Scientist: What surface does the binder cover, on this tetratricopeptide repeat protein from Acaryochloridaceae?

The target sequence is: MTEKAILDLLYQQGLELTQAGHYQEALERFRQLTSLNQDDSSGWNGQGTTLAALGNLEEALTAFDHVIRLSPTDRCAWNNRGCVLRGLKRYQEAIQSFDRAIELSPGYEAALENRQDVVDQMK

The starting nanobody is: QVQLQESGGGLVQAGGSLRLSCAASGSIRSFNAMGWYRQAPGKQRELVAVITSVGTNYADSVKGRFTISRDNAKNTVYLQMDSLRPEDTAVYYCNAFQLNDGLSLYWGQGTQVTVSS

The predicted pose of the binder on its target:
């Protein structure tokens, strides 16, 4: 089995486990993926989303920062960073992240809604 | 603004039952997952139960005693807790999770469940 095929299998297993709510097992698959290829942004994104679902927001932030380092124009990564920062109550940093997602995609409904939720929480 | 509101917590004797509810209000979108987490004093928050479009998953400590269910028409998730034990004492948090076109993650304020021996 090629290295690419192994990485794809780990990614698919992680996604299926996430969809089934088996977040700790999904996280193990995504960690295995990034241990084999540290530059795989999909693997870091999988870690970030499962860590966020587990409530491990500081680790989720680190994972999403890896995604942004690898793919700085990924609108979803900026939105995801903003959501984690909102959960950590780091509201101004969250707004900055959502603004970057909106700059990359002005009609990005998720980022617009998430940004407004932060503004409302600051009042 | 999406808000999650838990209800149904309280004080119950060991062996008793409680039913928790969590209603989502505000911007109503389909959630990929809804679930219940709990945090006992001095412990980390842990997953109790989650329901997705694919199925359900439970912590080993509650299997056979707790049942999660969902009413999509009401955007509400329930946790039926039977055969309660003192170690189930915790603040229970509702969670809703969306992955379509990026992450959205919502937590409730929590509801206290206290199980006396």
């Amino acid at each position: 089995m090629t290295e690419k095929a192994i990485l794809d299998l780990l990614y698919q297993q992680g996604l299926e486990l996430t969809q089934a709510g088996h977040y700790q097992e999904a996280l193990e698959r995504f960690r295995q993926l990034t241990s084999l290829n540290q530059d795989d942004s999909s693997g870091w994104n999988g870690q970030g989303t499962t860590l966020a679902a587990l409530g491990n927001l500081e680790e989720a932030l680190t994972a999403f920062d890896h995604v942004i380092r690898l793919s700085p124009t990924d609108r979803c990564a900026w939105n995801n960073r903003g959501c984690v920062l909102r959960g950590l109550k780091r509201y101004q940093e969250a707004i900055q992240s959502f603004d970057r997602a909106i700059e990359l995609s002005p009609g990005y409904e998720a980022a617009l809604e998430n940004r407004q939720d932060v503004v409302d929480q600051m009042k | 603004q999406v808000q999650l509101q838990e209800s149904g917590g309280g004080l119950v004797q060991a062996g008793g039952s409680l039913r928790l509810s969590c209603a989502a209000s505000g911007s109503i979108r389909s959630f990929n997952a809804m679930g219940w987490y709990r945090q006992a004093p001095g412990k980390q928050r842990e997953l109790v139960a989650v329901i997705t479009s694919v199925g359900t998953n439970y912590a080993d400590s509650v299997k056979g005693r707790f049942t999660i269910s969902r009413d999509n028409a009401k955007n509400t998730v329930y946790l039926q807790m039977d055969s309660l034990r003192p170690e189930d004492t915790a603040v229970y948090y509702c969670n809703a999770f969306q992955l379509n076109d990026g992450l959205s993650l919502y937590w409730g304020q929590g509801t206290q469940v206290t199980v006396s021996s």

Colleague: It lies across several helices and the loops between them. Its CDR2 loop meets the target's turn from Gln19 to Tyr23, while CDR3 runs past the target's Ala53, Asn80 and Cys83 toward Glu113. Numbering is sequential along each chain, with no antibody scheme. All structures and binding outcomes here are computational estimates, and none has been measured.

Scientist: What does Ser104 to Arg do in the binder's CDR3?

Colleague: Ser104 only grazes the target's Cys83 and Asn114. The mutation is expected to enhance affinity, and it enters the parent sequence, the best design so far. Arginine rests against the target's Ala110 and forms a salt bridge with Glu113, probably because it has the reach and positive charge that serine lacks.

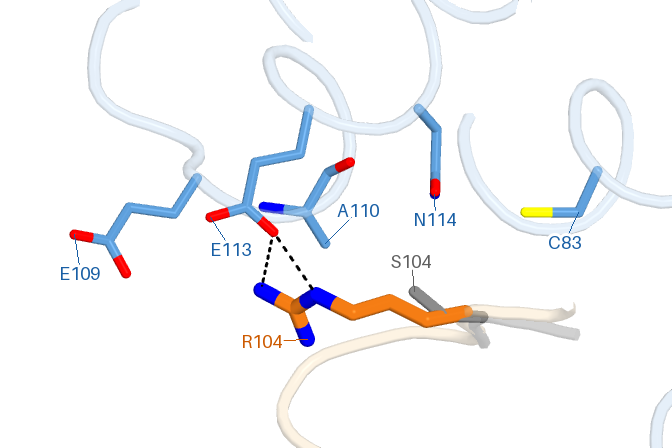
Ser104 to Arg near the target's Ala110 and Glu113, with the old side chain gray, the new one orange and target residues blue. Only one of the repeated predictions is pictured each time, with dashes for its possible hydrogen bonds; only those that persist from model to model count as bonds in the text.

Scientist: And Thr52 to His, in CDR2?

Colleague: Thr52 hydrogen-bonds to the target's Gln19 backbone. This design comes out behind in the prediction. Histidine bonds to the target's Gly21 backbone and touches Tyr23, but the binder shifts, losing contacts made by its Val50 and the hydrogen bond from its Tyr37. The ring may be too bulky for the original seating.

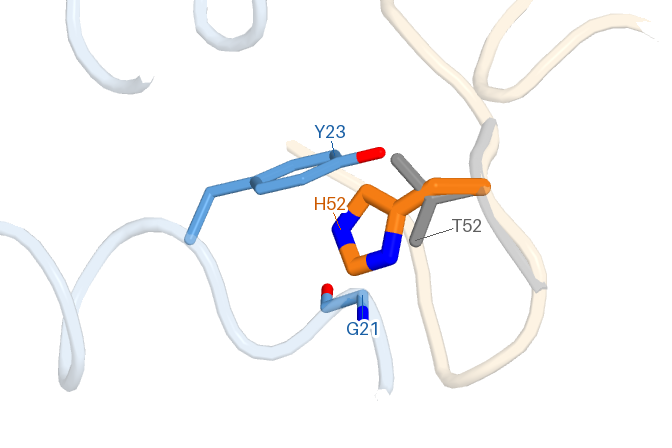
Thr52 to His beside the target's Gly21 and Tyr23, with the old binder laid onto the new pose.

Scientist: What about Phe97 to Met?

Colleague: In the parent sequence, this CDR3 phenylalanine just brushes the target's Tyr23 and Thr49. Predicted affinity rises, so the mutation is carried forward. Methionine settles against the target's Tyr23 and Ala53, suggesting that a flexible nonpolar chain fits between them better than a rigid ring.

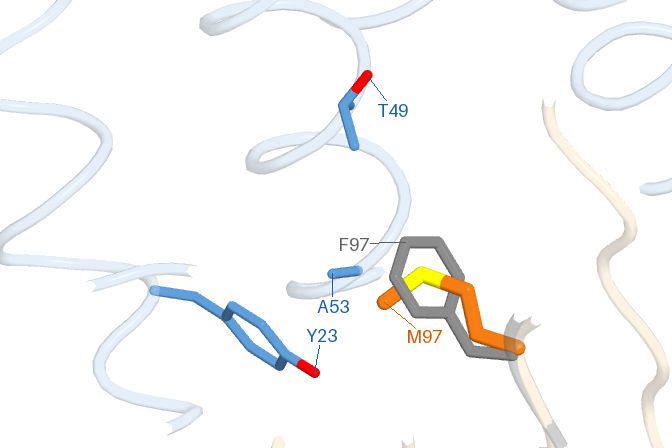
Phe97 to Met among the target's Tyr23, Thr49 and Ala53.

Scientist: How does Arg104 to Leu fare?

Colleague: Arg104 touches the target's Ala110 and pairs with Glu113. Replacing it is expected to hurt. Leucine retains the Ala110 contact but cannot form the salt bridge, which points to charge as the useful feature here.

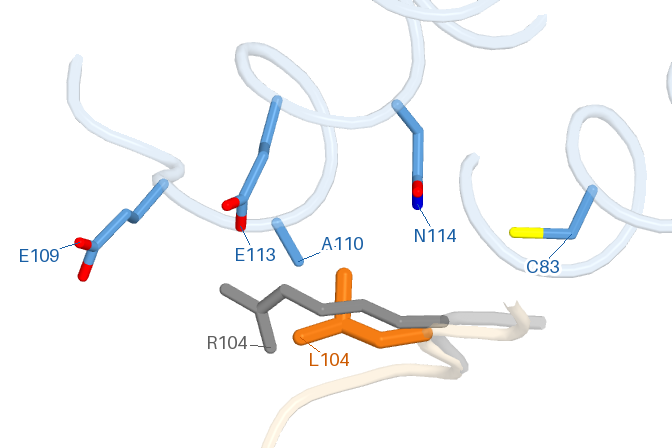
Arg104 to Leu near the target's Ala110 and Glu113.

Scientist: Next door, what happens with Leu103 to Tyr?

Colleague: Leu103 lies against the target's Asn80 and Cys83, while its backbone hydrogen-bonds to Asn79, Asn80 and Asn114. Predicted affinity falls sharply. Tyrosine keeps those bonds and adds one to the target's Thr49 backbone, but loses Cys83, and the binder's Met97 and Leu99 also lose contacts. The larger ring probably crowds the site.

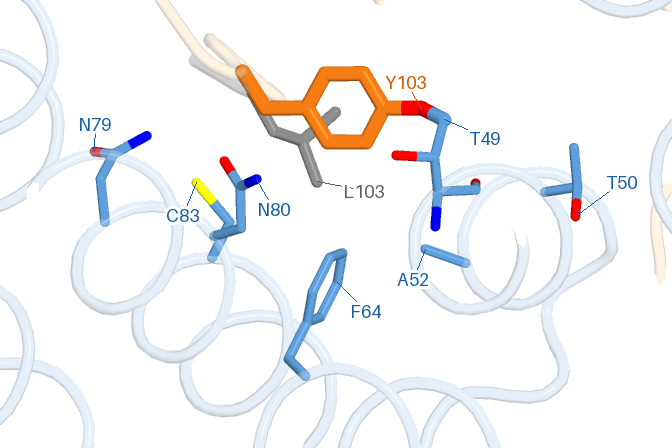
Leu103 to Tyr among the target's Thr49, Asn80 and Cys83.

Scientist: And Leu103 to Arg?

Colleague: This replaces the same leucine, seated on the target's Asn80 and Cys83, and is predicted to be very harmful. The model cannot place this design reliably, so there are no contacts to interpret. Burying a long, charged side chain here may be costly.

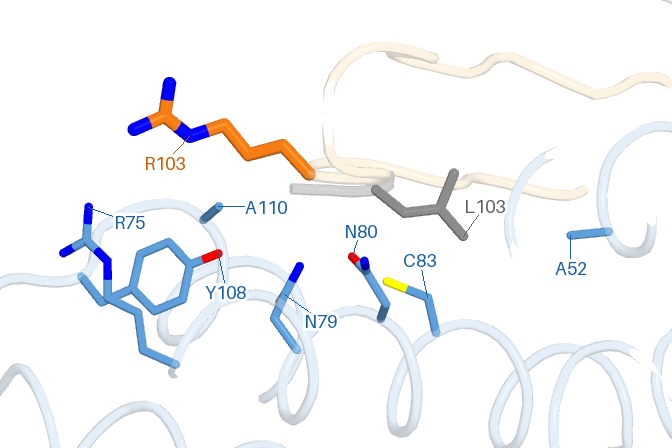
Leu103 to Arg with the target's Arg75, Asn80 and Cys83.

Scientist: Back in CDR2, what does Thr52 to Asn do?

Colleague: Threonine leans on the target's Gln19 and bonds to its backbone. The mutation is expected to reduce affinity. Asparagine only skims the target's Ala20 and Gly21, and the binder's Val50 loses touch with Gly21. Polarity alone seems insufficient without the geometry of threonine's hydroxyl.

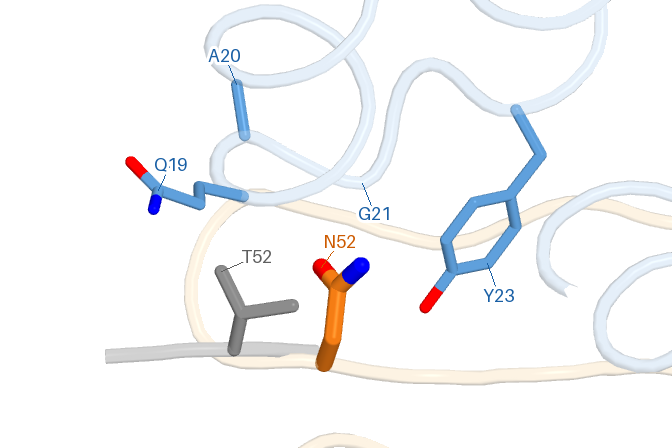
Thr52 to Asn beside the target's Gln19, Ala20 and Gly21.

Scientist: How about Val50 to Leu?

Colleague: Val50, also in CDR2, sits against the target's Gly21 and Tyr23. The prediction puts this design behind the parent sequence. Leucine keeps only Tyr23, and the binder's Thr52 and Asn57 lose their hydrogen bonds to the target backbone. The extra length likely nudges CDR2 away from the turn.

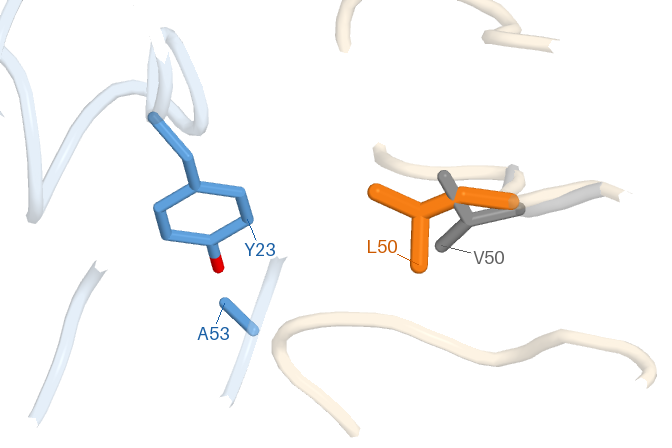
Val50 to Leu near the target's Tyr23 and Ala53, with the old binder overlaid on the new pose.

Scientist: What follows from Asn57 to Ser?

Colleague: This CDR2 asparagine touches the target's Gly21 and His22 and bonds to the Gly21 backbone. The swap is predicted to be harmless but brings no gain, so Asn57 stays. Serine gives up the packing, and the binder's Arg29 loses its salt bridge to the target's Glu113. The Gly21 hydrogen bond survives, and may be what matters.

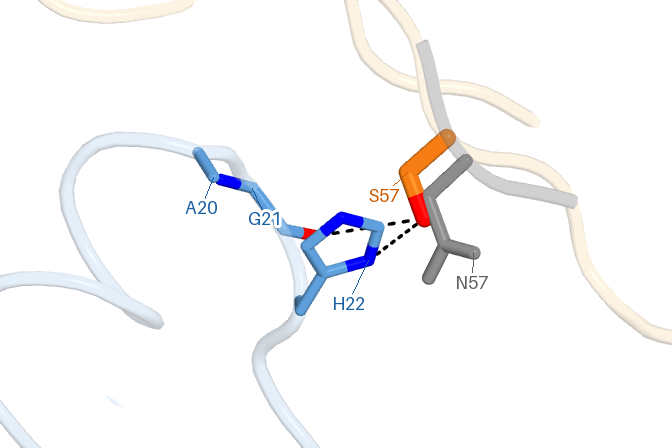
Asn57 to Ser beside the target's Ala20, Gly21 and His22.

Scientist: And Val54 to Ile, in the same loop?

Colleague: Val54 rests on the target's Ala20. Predicted affinity is about unchanged, and the parent sequence keeps valine. Isoleucine also reaches the target's Gln19, but that extra nonpolar contact apparently adds little.

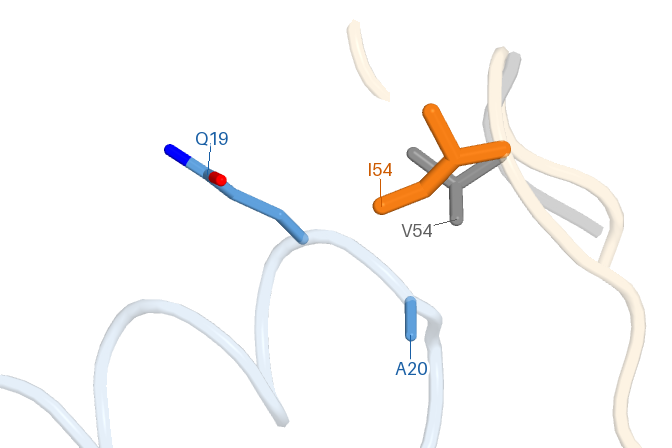
Val54 to Ile next to the target's Gln19 and Ala20.

Scientist: What does Leu103 to Thr do?

Colleague: Leucine's side chain covers the target's Asn80 and Cys83. This design comes out far behind in the prediction. Threonine keeps the backbone bonds and Cys83 and adds a hydrogen bond to Asn80, while the binder's Met97 and Leu99 lose contacts. A polar bond seems a poor substitute for leucine's nonpolar bulk.

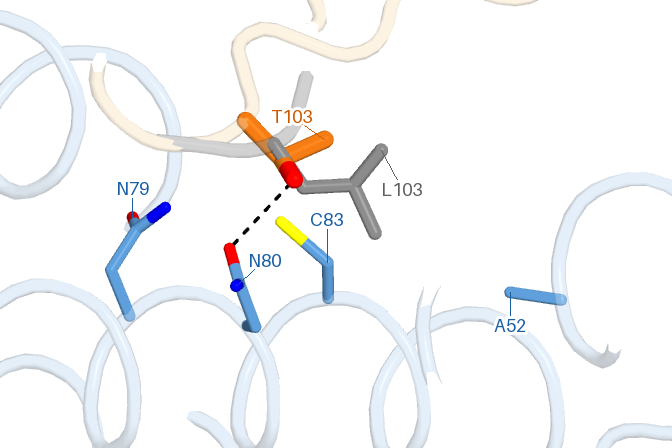
Leu103 to Thr among the target's Asn79, Asn80 and Cys83.

Scientist: How does Asn57 to Tyr turn out?

Colleague: Asn57 bonds to the target's Gly21 backbone and touches His22. The mutation is expected to hurt. Tyrosine loses that bond and makes only glancing contact with the target's Tyr23 and Leu54, while the binder's Leu47 and Val50 lose packing. Taken with serine, this suggests a preference for a compact hydrogen-bonding residue.

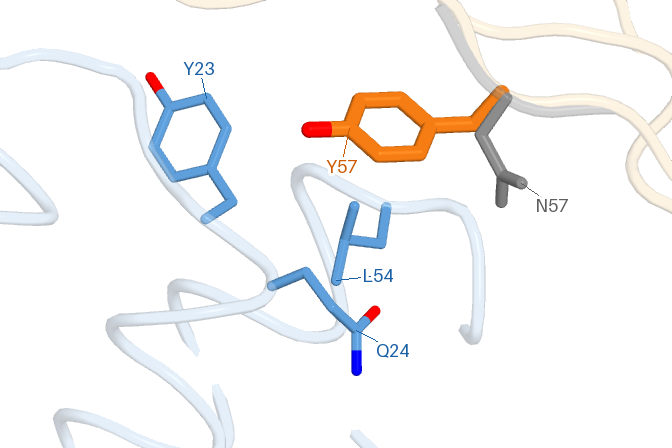
Asn57 to Tyr near the target's Tyr23, Gln24 and Leu54, with the old binder laid onto the new pose.

Scientist: What about Leu103 to Val?

Colleague: Again the leucine starts against the target's Asn80 and Cys83. Valine is expected to reduce affinity greatly. It preserves the backbone bonds and the Asn80 contact but misses Cys83. Being nonpolar is apparently not enough when the side chain is shorter and branches closer to the backbone.

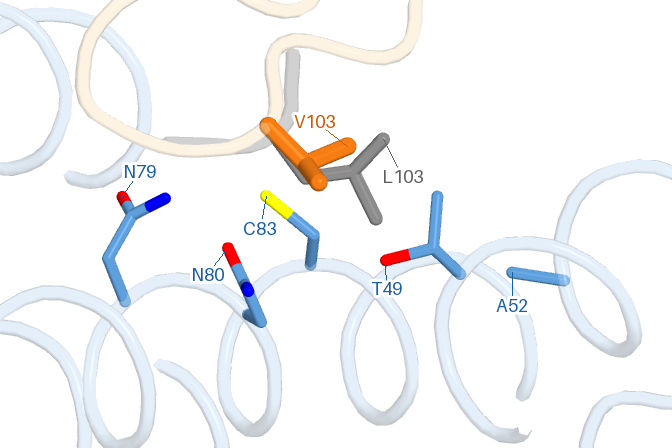
Leu103 to Val among the target's Ala52, Asn80 and Cys83.

Scientist: And Leu99 to Ser, earlier in CDR3?

Colleague: Leu99 lies on the target's Thr49. The design comes out about level in the prediction and is not adopted. Serine makes no lasting target contact. The binder's Met97 loses the target's Tyr23, while the binder's Leu103 gains the target's Phe64. Either these changes offset each other or the Thr49 contact contributes little.

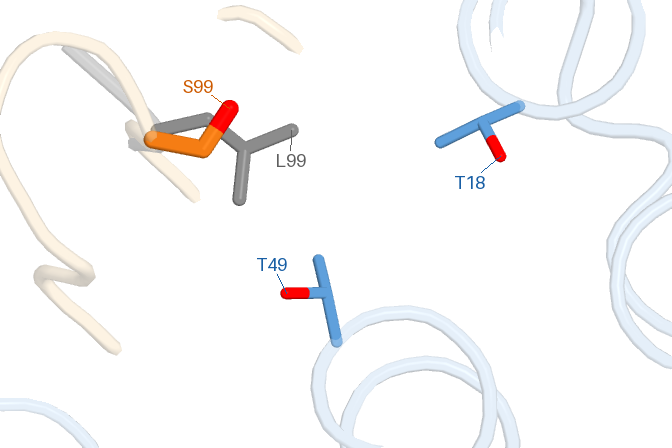
Leu99 to Ser near the target's Thr18 and Thr49.

Scientist: What happens with Leu103 to Gly?

Colleague: That removes the side chain touching the target's Asn80 and Cys83. Predicted affinity falls steeply. Glycine still bonds through its backbone to the target's Asn79 and Asn114, but the packing and the Asn80 bond vanish, as does the bond from the binder's Asp101 to the target's Tyr108. An empty space and a looser loop are plausible causes.

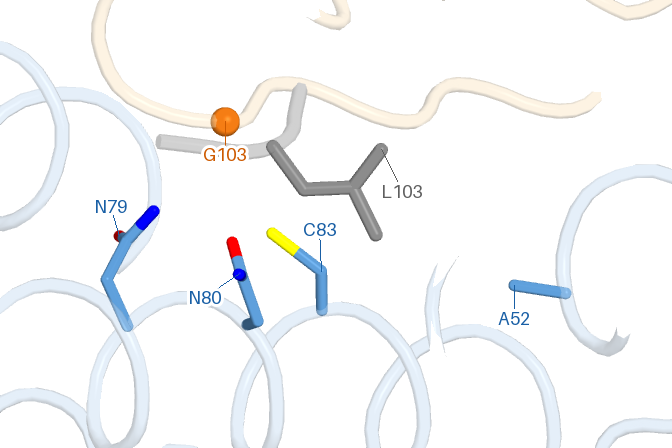
Leu103 to Gly with the target's Asn79, Asn80 and Cys83.

Scientist: How about Leu105 to Tyr?

Colleague: The backbone of this CDR3 leucine hydrogen-bonds to the target's Arg86. The mutation is predicted to be harmful. Tyrosine touches the target's Ala52 and bonds to the backbones of Ala52 and Ala53, but the Arg86 bond is gone. Accommodating the ring may pull the binder's backbone out of position.

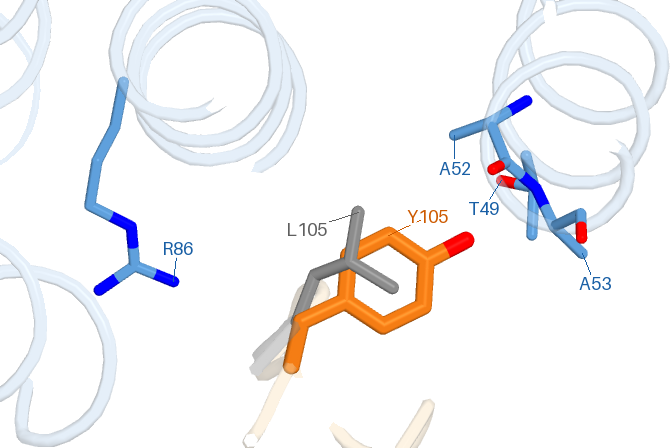
Leu105 to Tyr beside the target's Ala52, Ala53 and Arg86.

Scientist: In CDR1, what does Arg29 to Leu do?

Colleague: Arg29 forms a salt bridge with the target's Glu113. This design comes out ahead in the prediction and becomes the parent sequence. Leucine has no persistent contact with the target, so the contacts don't explain the gain. Possibly Arg29 is redundant once the binder's Arg104 pairs with the same glutamate.

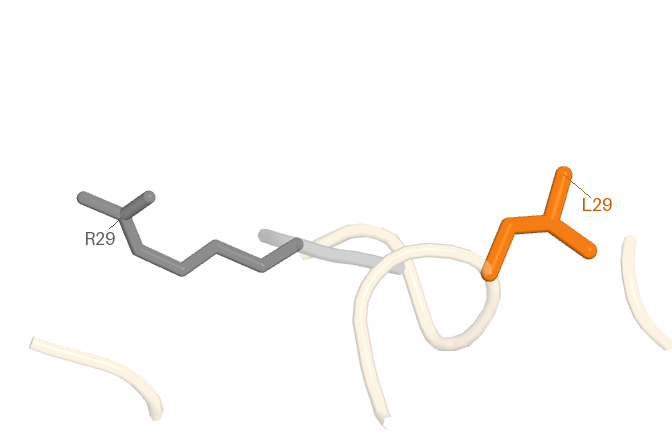
Arg29 to Leu, with the old binder laid onto the new pose and no target residue close enough to draw.

Scientist: And Asp101 to Ser, in CDR3?

Colleague: Asp101 makes a salt bridge with the target's Arg75, and its backbone bonds to the target's Tyr108. The change is expected to reduce affinity. Serine keeps the backbone bond alone, so the missing charge pair is the likely cost.

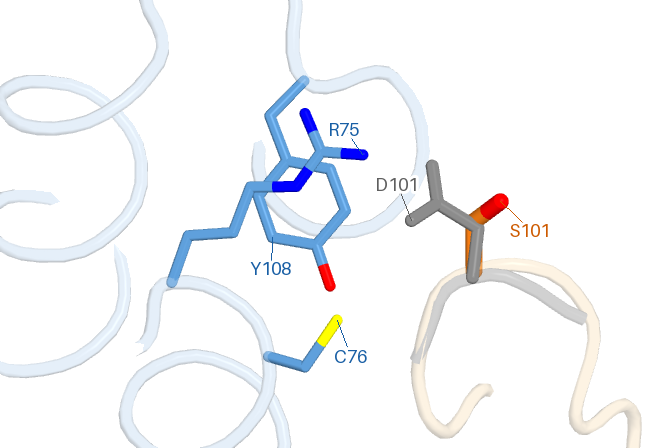
Asp101 to Ser near the target's Arg75, Cys76 and Tyr108.

Scientist: What does Met97 to Leu do?

Colleague: Met97 nestles against the target's Tyr23 and Ala53. With leucine, predicted affinity falls. The new side chain scarcely reaches either residue. As with phenylalanine, its shape seems less suited to this gap than methionine's unbranched chain.

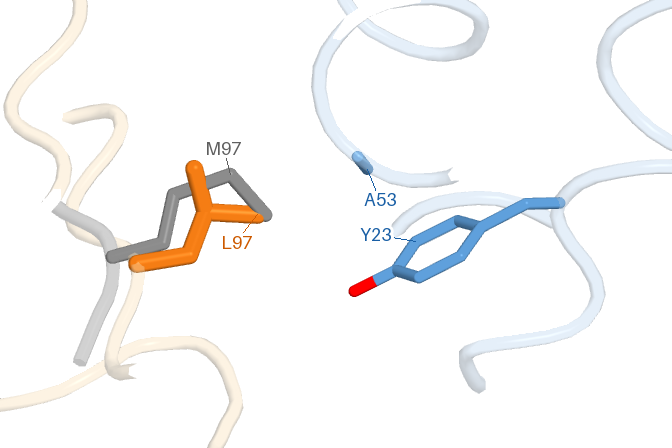
Met97 to Leu beside the target's Tyr23 and Ala53.

Scientist: Which design is best overall?

Colleague: The one combining Ser104 to Arg, Phe97 to Met and Arg29 to Leu. It comes out far ahead of the start in the prediction, and its interface is modelled with confidence.

Its sequence is: QVQLQESGGGLVQAGGSLRLSCAASGSILSFNAMGWYRQAPGKQRELVAVITSVGTNYADSVKGRFTISRDNAKNTVYLQMDSLRPEDTAVYYCNAMQLNDGLRLYWGQGTQVTVSS

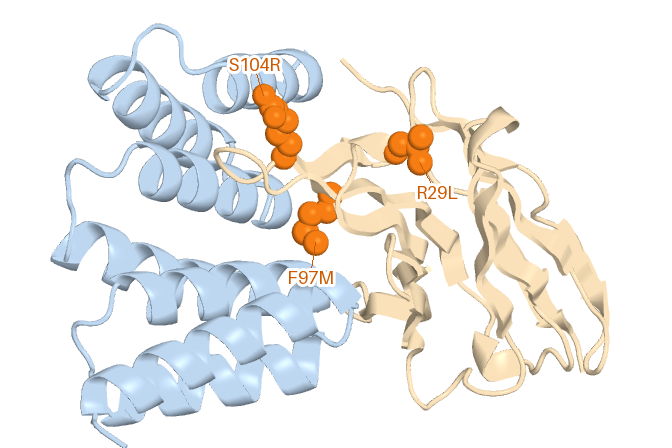
The whole final complex, with the target pale blue, the binder pale orange and side chains that differ from the start as orange spheres.

Scientist: So what does this target want from a binder?

Colleague: Above all, the predictions favor leucine at binder position 103, with its side chain on the target's Cys83 and its backbone bonded to the surrounding asparagines. Around it they favor complementary charges, with Asp101 facing the target's Arg75 and Arg104 facing the target's Glu113. They also prefer flexible, nonpolar Met97, and Leu105 with its backbone bond to the target's Arg86.

In CDR2, they favor compact residues against the target's turn: valine at 50, threonine at 52, and asparagine or serine at 57. Binder positions 54 and 99 tolerate the mutations tried, and position 29 does better with leucine than arginine when Arg104 is present. The predictions argue against replacing Leu103, removing the charges at 101 or 104, or adding bulk at 50, 52, 57 or 105, even when the larger residue offers a new hydrogen bond.